Side-chain fit at an alanine-rich surface of NIF3

A surface rich in alanine gives a binder little to grip, since methyl groups offer neither hydrogen bonds nor much nonpolar area. That was the problem posed by this site on NGG1p interacting factor 3 protein (NIF3) from Actinomycetes, where alanine-rich helices were bordered by loops and a few charged side chains.

Target sequence: MTSARPDAPGSEGSRPLAPDASPPGRPTRSSGPLDVLVFYSPVEATETVLAAVFAAGAGAIGDYTECAWLVEGSGRFRPGSGARPAIGQVGELEELPEHRVEVVLPRHRRREVVAALRAAHPYEEPAFHVLETADIDPA

Starting minibinder, 84 residues: GVEIQRLSVLRLGDRHRAVIIFRNDDAEPPSSGVVRITLSAEDGEIVEVIEIVFAILEGPDLPEELREEFLEEVLERIEEELQQ

The predicted pose of the binder on its target:
């Protein structure tokens, strides 16, 4: 079976401006509050780290899965005398291509997603943080 | 049994780091996780396994015997990747 997707989203059908008619008995808003994971990875490791955080429950937006946003930039660091660097040498400034990656996640999955990130990331001290999104539902 | 969902191997200096995403459907509830293996290799063969770290993401831990059987399978797969 090929992995082709003949119904790719690029084939535009007419789409309502305000899709407020969800089918009865199946809520379209099944996720609770969301967090955003922001992490930085060497470009060659990004797909592996993404796969791990997705397996932990990150990256779902409605019916879309494996959602992430990323931009390539330049990472830099100087390992201190107590570091055991995966890349580079103690005391020397290292500079390499990295992605800055953003991935949404259900807040209740925060611990598992961070654990997946730490396990899959090539660095002993991965750079990351988690942002909480505001509740924007009207009162 | 334990199924490998994704396996990747990156070279980091004079060592390699493999990351394996796995699922165990025999557990109740089913479990999933990540294992990270740091190793050295020469000519596509593993010379030394330096560190193994398991992170269970959902469900129960792997029983010790199942973990050992899984790691044997993983190491064989890593060598296959190193020889490509």
């Amino acid at each position: 079976m090929t992995s082709a997707r003949p119904d790719a989203p690029g084939s535009e059908g007419s789409r309502p401006l305000a899709p407020d008619a969800s089918p009865p008995g199946r809520p379209t808003r099944s996720s609770g509050p969301l967090d955003v994971l922001v992490f930085y990875s060497p470009v060659e490791a990004t797909e592996t780290v993404l796969a791990a955080v997705f397996a932990a429950g990150a990256g779902a937006i409605g019916d879309y899965t494996e959602c992430a946003w990323l931009v390539e930039g330049s990472g830099r660091f100087r390992p201190g005398s107590g570091a055991r660097p995966a890349i580079g040498q103690v005391g020397e400034l290292e500079e390499l291509p990295e992605h800055r990656v953003e991935v949404v996640l259900p807040r209740h999955r925060r611990r598992e997603v961070v654990a997946a990130l730490r396990a899959a990331h090539p660095y002993e001290e991965p750079a990351f943080h988690v942002l909480e999104t505001a509740d924007i539902d009207p009162a | 049994g334990v199924e490998i969902q994704r396996l990747s191997v990156l070279r980091l200096g004079d060592r390699h780091r493999a990351v394996i995403i796995f699922r165990n459907d025999d557990a109740e509830p089913p479990s999933s996780g990540v294992v990270r293996i740091t190793l050295s290799a020469e000519d596509g063969e593993i010379v030394e396994v330096i560190e193994i770290v398991f992170a269970i993401l959902e469900g129960p831990d792997l029983p010790e015997e199942l973990r050992e059987e899984f790691l044997e399978e993983v190491l064989e797969r890593i060598e296959e990747e190193l020889q490509q």

The binder faced the site with a four-stranded sheet. Each mutant carried one substitution and was compared with the reference, meaning the best design up to that point. All structures and binding effects described here were computed, and none was measured.

Q5→L, in the binder's first strand, was disfavored by the calculation. Neither glutamine nor leucine made a lasting contact with the target, so the interface did not explain the loss. The starting design remained the reference.

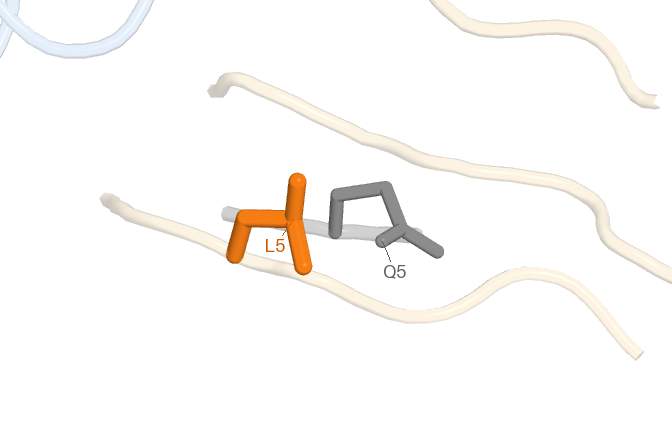
Binder Q5→L, with no target residue near enough to draw; close-ups show the old side chain in gray, the new one in orange and target residues in blue. Only one of the repeated predictions is pictured each time, with dashes for its possible hydrogen bonds; some don't hold up in repeat predictions, and the text doesn't count them.

L57→R, in the fourth strand, was predicted to be severely damaging. The leucine had rested against target A56 and A116, bridging the two helices, whereas the mutant could not be placed reliably on the target. A long, charged side chain was probably a poor match for a patch of methyl groups that could not replace its surrounding water.

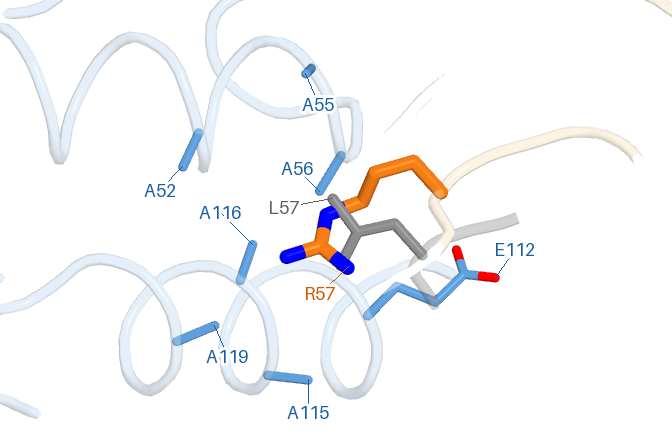
Binder L57→R with target A52, A55, A56, E112, A115, A116 and A119.

With I21→M, in the second strand, predicted binding was reduced. Methionine reached target A51 and A52, as isoleucine had, but binder L12 lost touch with target P122 and binder L57 with target A56. The longer, more flexible side chain may have seated the sheet differently from compact, β-branched isoleucine.

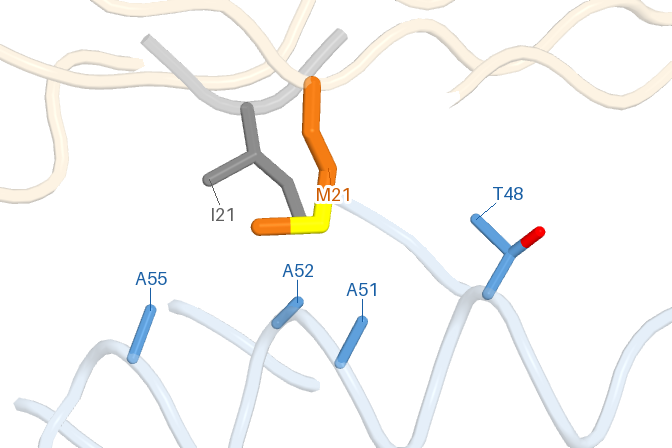
Binder I21→M with target T48, A51, A52 and A55.

L75→F, in the binder's helix, was predicted to be advantageous. Neither residue engaged the target, so the contacts offered no explanation. Better packing within the binder was one possibility. F75 was carried forward in the new reference.

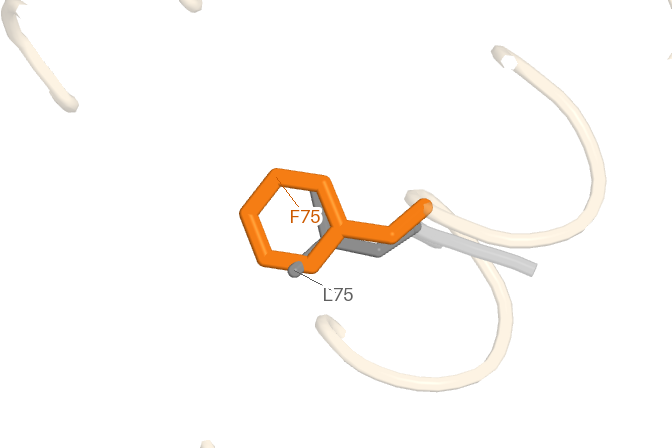
Binder L75→F, with no target residue near enough to draw.

Binder A55→L, in the fourth strand, left predicted binding essentially unchanged. The alanine had only grazed target A119, while leucine lay against target A115 and A116, and binder S8 gained a close contact with target T48. There appeared to be room for more bulk here, but filling it brought no clear benefit, and alanine was retained.

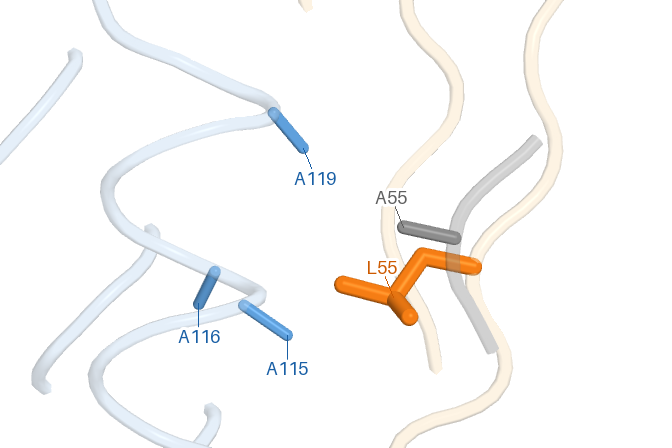
Binder A55→L with target A115, A116 and A119.

V19→L, in the second strand, was expected to reduce affinity sharply. Valine had fitted against target T48 and A120, where the two helices came together, and with leucine no dependable arrangement of the complex emerged. Both residues are nonpolar, so shape was the likely cause. Leucine is longer and branches farther from the backbone, and it may have held the sheet off the surface.

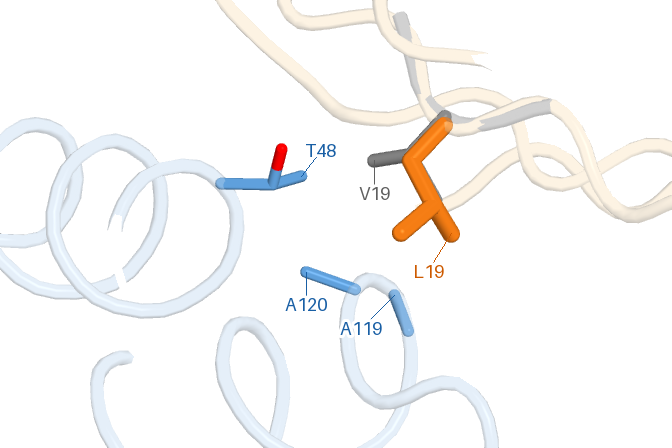
Binder V19→L, laid onto the pose of the reference, with target T48, A119 and A120.

The calculation strongly disfavored L10→A, in the first strand. Leucine had covered target E44 and A45, but alanine made no persistent contact. A hydrogen bond gained between binder R36 and the backbone of target A119 did not compensate. This position seemed to need enough reach to bury nonpolar surface at the start of the target helix.

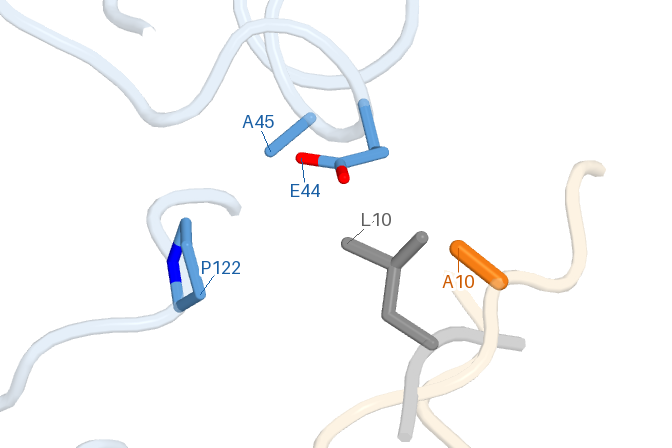
Binder L10→A with target E44, A45 and P122.

L12→W, farther along that strand, was predicted to be tolerated. Tryptophan kept the leucine's contact with target P122 and extended to target A86, while binder S8 moved against target T48. The loops at this end of the site apparently accommodated a large ring, but with no clear gain, so L12 stayed.

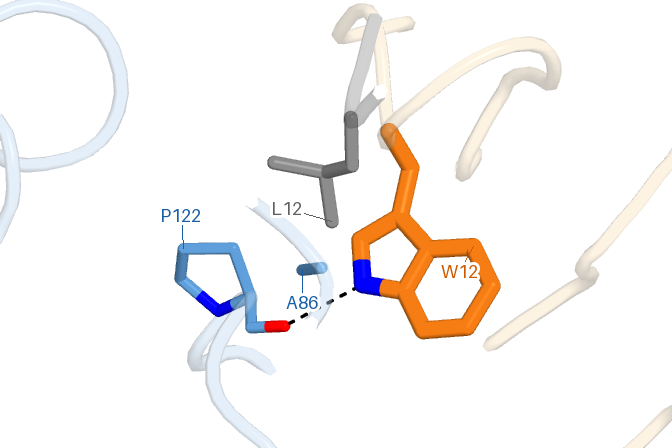
Binder L12→W with target A86 and P122.

R6→W, also in the first strand, was expected to enhance affinity. Arginine had lain along target E47 and T48, and tryptophan covered these as well as target A51. A broad, rigid ring plausibly suited the shallow helix surface better than a flexible, charged chain. The gain came despite the loss of binder R17's hydrogen bond to the backbone of target P122 and binder E58's salt bridge with target R109. The reference now carried W6 and F75.

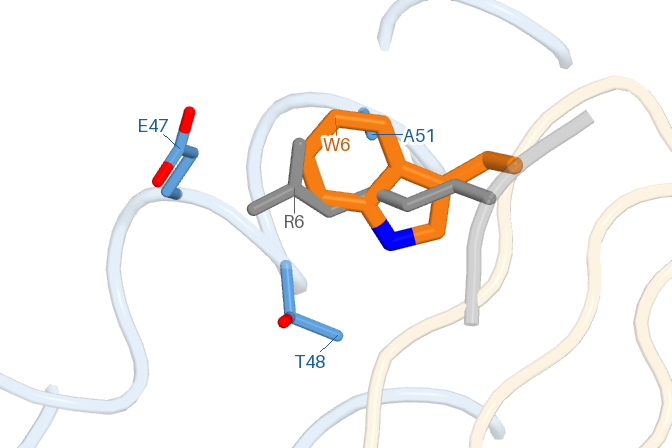
Binder R6→W with target E47, T48 and A51.

For I21→F, predicted binding was greatly reduced. Isoleucine in this reference touched target A51, A52 and A55, whereas the phenylalanine mutant gave no trustworthy model of the complex. Together with the milder loss for methionine, this suggested a tight space that accepted a flexible chain poorly and a bulky ring worse still.

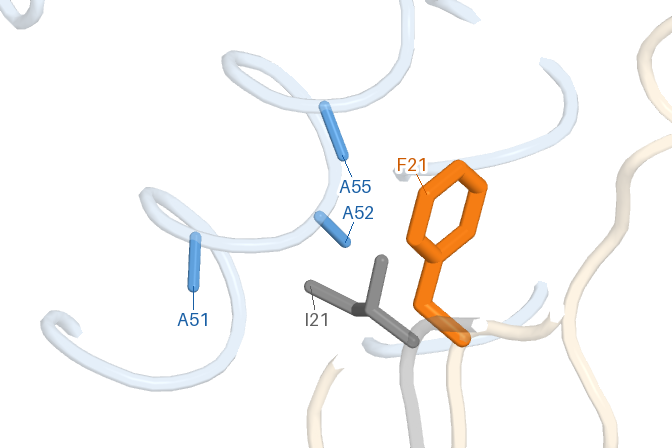
Binder I21→F with target A51, A52 and A55.

L12→R was predicted to be highly damaging. Arginine kept the contact with target P122 and added target A86, and the salt bridge between binder E58 and target R109 returned. These contacts alone did not account for the loss. Because tryptophan had reached the same residues without penalty, the likelier problem was placing a charge against a nonpolar patch.

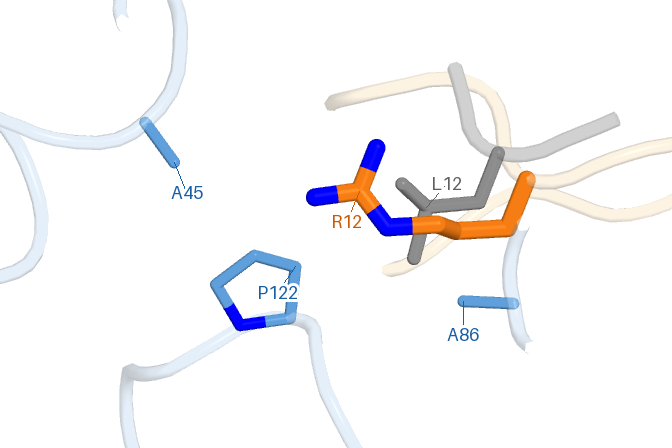
Binder L12→R with target A45, A86 and P122.

L66→V, in the binder's helix, made no appreciable difference to predicted binding. Neither side chain was in steady contact with the target, and the reference kept its leucine.

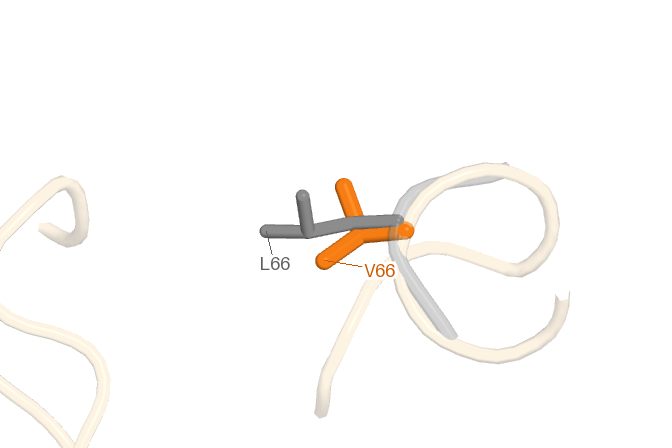
Binder L66→V, with no target residue near enough to draw.

Predicted binding was about the same after L10→Y. Tyrosine preserved the contacts with target E44 and A45 and added T48. Elsewhere, binder L12 and V34 met target P42 and A120, respectively, and binder R17 formed a hydrogen bond to the backbone of target A86. In exchange, binder W6, R36 and L57 lost their respective contacts with target T48, R118 and A55. A ring could apparently supply the coverage that alanine had lacked, but L10 was retained.

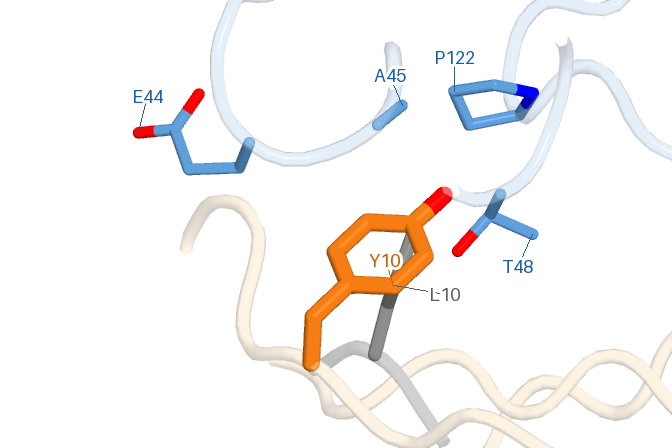
Binder L10→Y with target E44, A45, T48 and P122.

W6→F was tolerated in the calculation. Phenylalanine did not maintain the tryptophan's contacts with target E47, T48 and A51, and binder I21 left target A51 and A52. However, binder L7 settled against target T48 and A51, and binder R17 regained its hydrogen bond to the backbone of target P122. This rearrangement may have offset the losses, and it cautioned against attributing the earlier gain solely to the tryptophan's own contacts. W6 stayed in the reference.

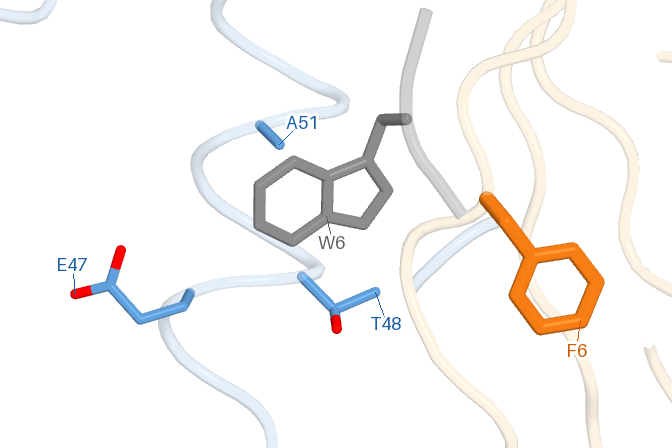
Binder W6→F with target E47, T48 and A51.

S8→Y, in the first strand, was strongly disfavored by the calculation. Serine had formed a hydrogen bond to target T48, whereas tyrosine merely pressed against that residue. Binder L57 also lost target A55, although binder R17 recovered its bond to the backbone of target P122. The small hydroxyl side chain probably both satisfied the threonine and let the sheet approach closely. This mutant could not separate the cost of the lost bond from that of the added bulk.

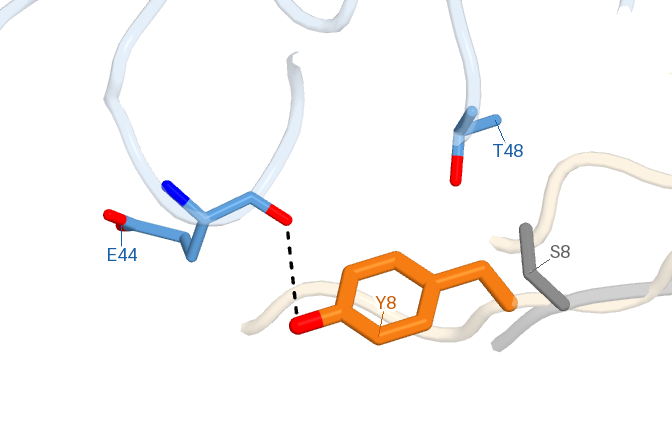
Binder S8→Y with target E44 and T48.

With R17→F, in the second strand, predicted binding was improved. Arginine had made only glancing contact with target H121 and P122, while phenylalanine sat against target A86 and P122. Aromatic rings pair well with proline, and this one probably buried nonpolar loop surface that arginine had used poorly. The salt bridge from binder E58 to target R109 reappeared, and binder R36 lost its hydrogen bond to the backbone of target R118. F17 joined W6 and F75 in the reference.

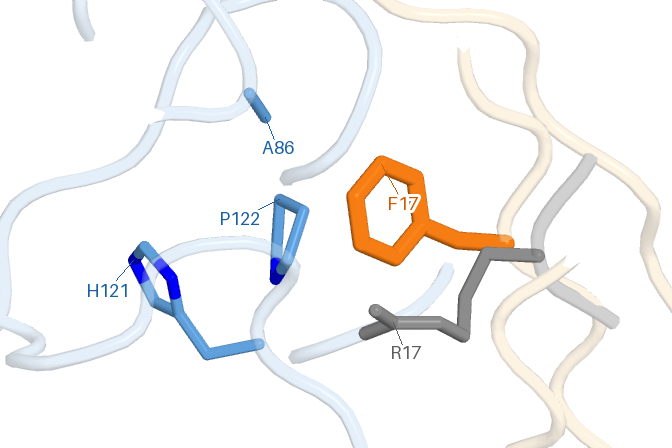
Binder R17→F with target A86, H121 and P122.

F17→E was expected to reduce affinity greatly. Glutamate gave up the ring's contact with target A86 and only brushed P122, and binder L57 lost a backbone hydrogen bond to target R109. With both arginine and glutamate faring worse than phenylalanine, this patch appeared to prefer nonpolar coverage to a charge of either sign. F17 was kept.

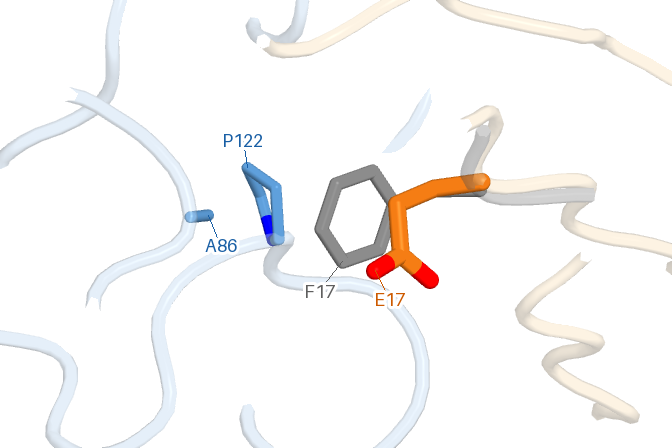
Binder F17→E with target A86 and P122.

E58→Y, in the fourth strand, was predicted to be tolerated. In place of the salt bridge with target R109, tyrosine lay against target A56 and R109 and made hydrogen bonds to R109 and the backbone of A56. The two ways of engaging this arginine seemed roughly equivalent, and the reference kept E58.

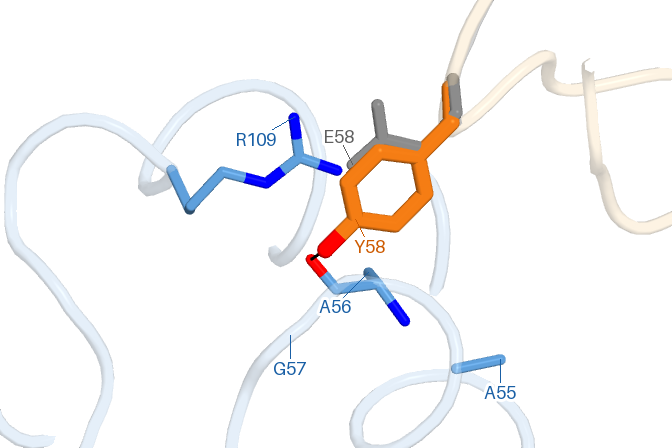
Binder E58→Y with target A55, A56, G57 and R109.

The best design overall combined R6→W, R17→F and L75→F. Its predicted binding was much better than that of the starting design, and its interface was modelled with confidence.

Final sequence: GVEIQWLSVLRLGDRHFAVIIFRNDDAEPPSSGVVRITLSAEDGEIVEVIEIVFAILEGPDLPEELREEFLEEVFERIEEELQQ

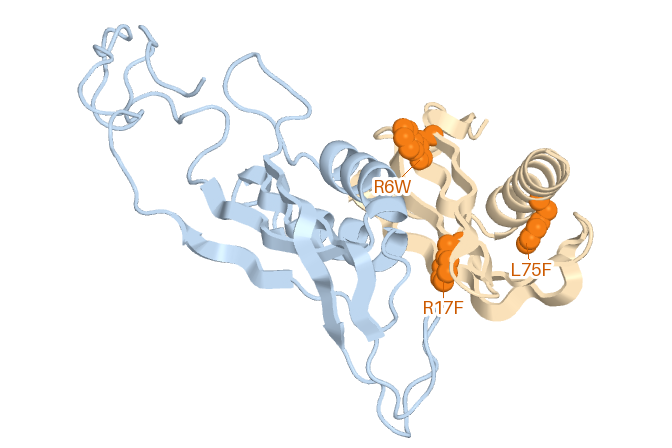
The final complex, with the target in pale blue, the binder in pale orange and the side chains that differ from the start as orange spheres.

Overall, the predictions favored a closely fitted, mostly nonpolar sheet. Its center needed compact side chains, with binder V19 against target T48 and A120, binder I21 against target A51, A52 and A55, and binder S8 making a hydrogen bond to target T48. Binder L57 supplied an aliphatic bridge between the helices at target A56 and A116, and binder position 10 needed the reach of leucine or tyrosine over target E44 and A45. Binder V34, R36 and V53 met target A119 in the final model, but their preferences went untested.

Toward the edges, the predictions favored an aromatic residue at binder position 6, near target E47, T48 and A51, and phenylalanine at position 17, against target A86 and P122. Binder position 12 accepted leucine or tryptophan, and position 58 accepted glutamate or tyrosine beside target R109. Phenylalanine was also favored at binder position 75, away from the interface. The changes to avoid were larger side chains at binder positions 8, 19 and 21, truncation at 10, leucine at 5, and charge at 12, 17 and 57. Additional contacts did not by themselves improve predicted binding, which seemed to depend more on matching the size and polarity of each side chain to the surface beneath it.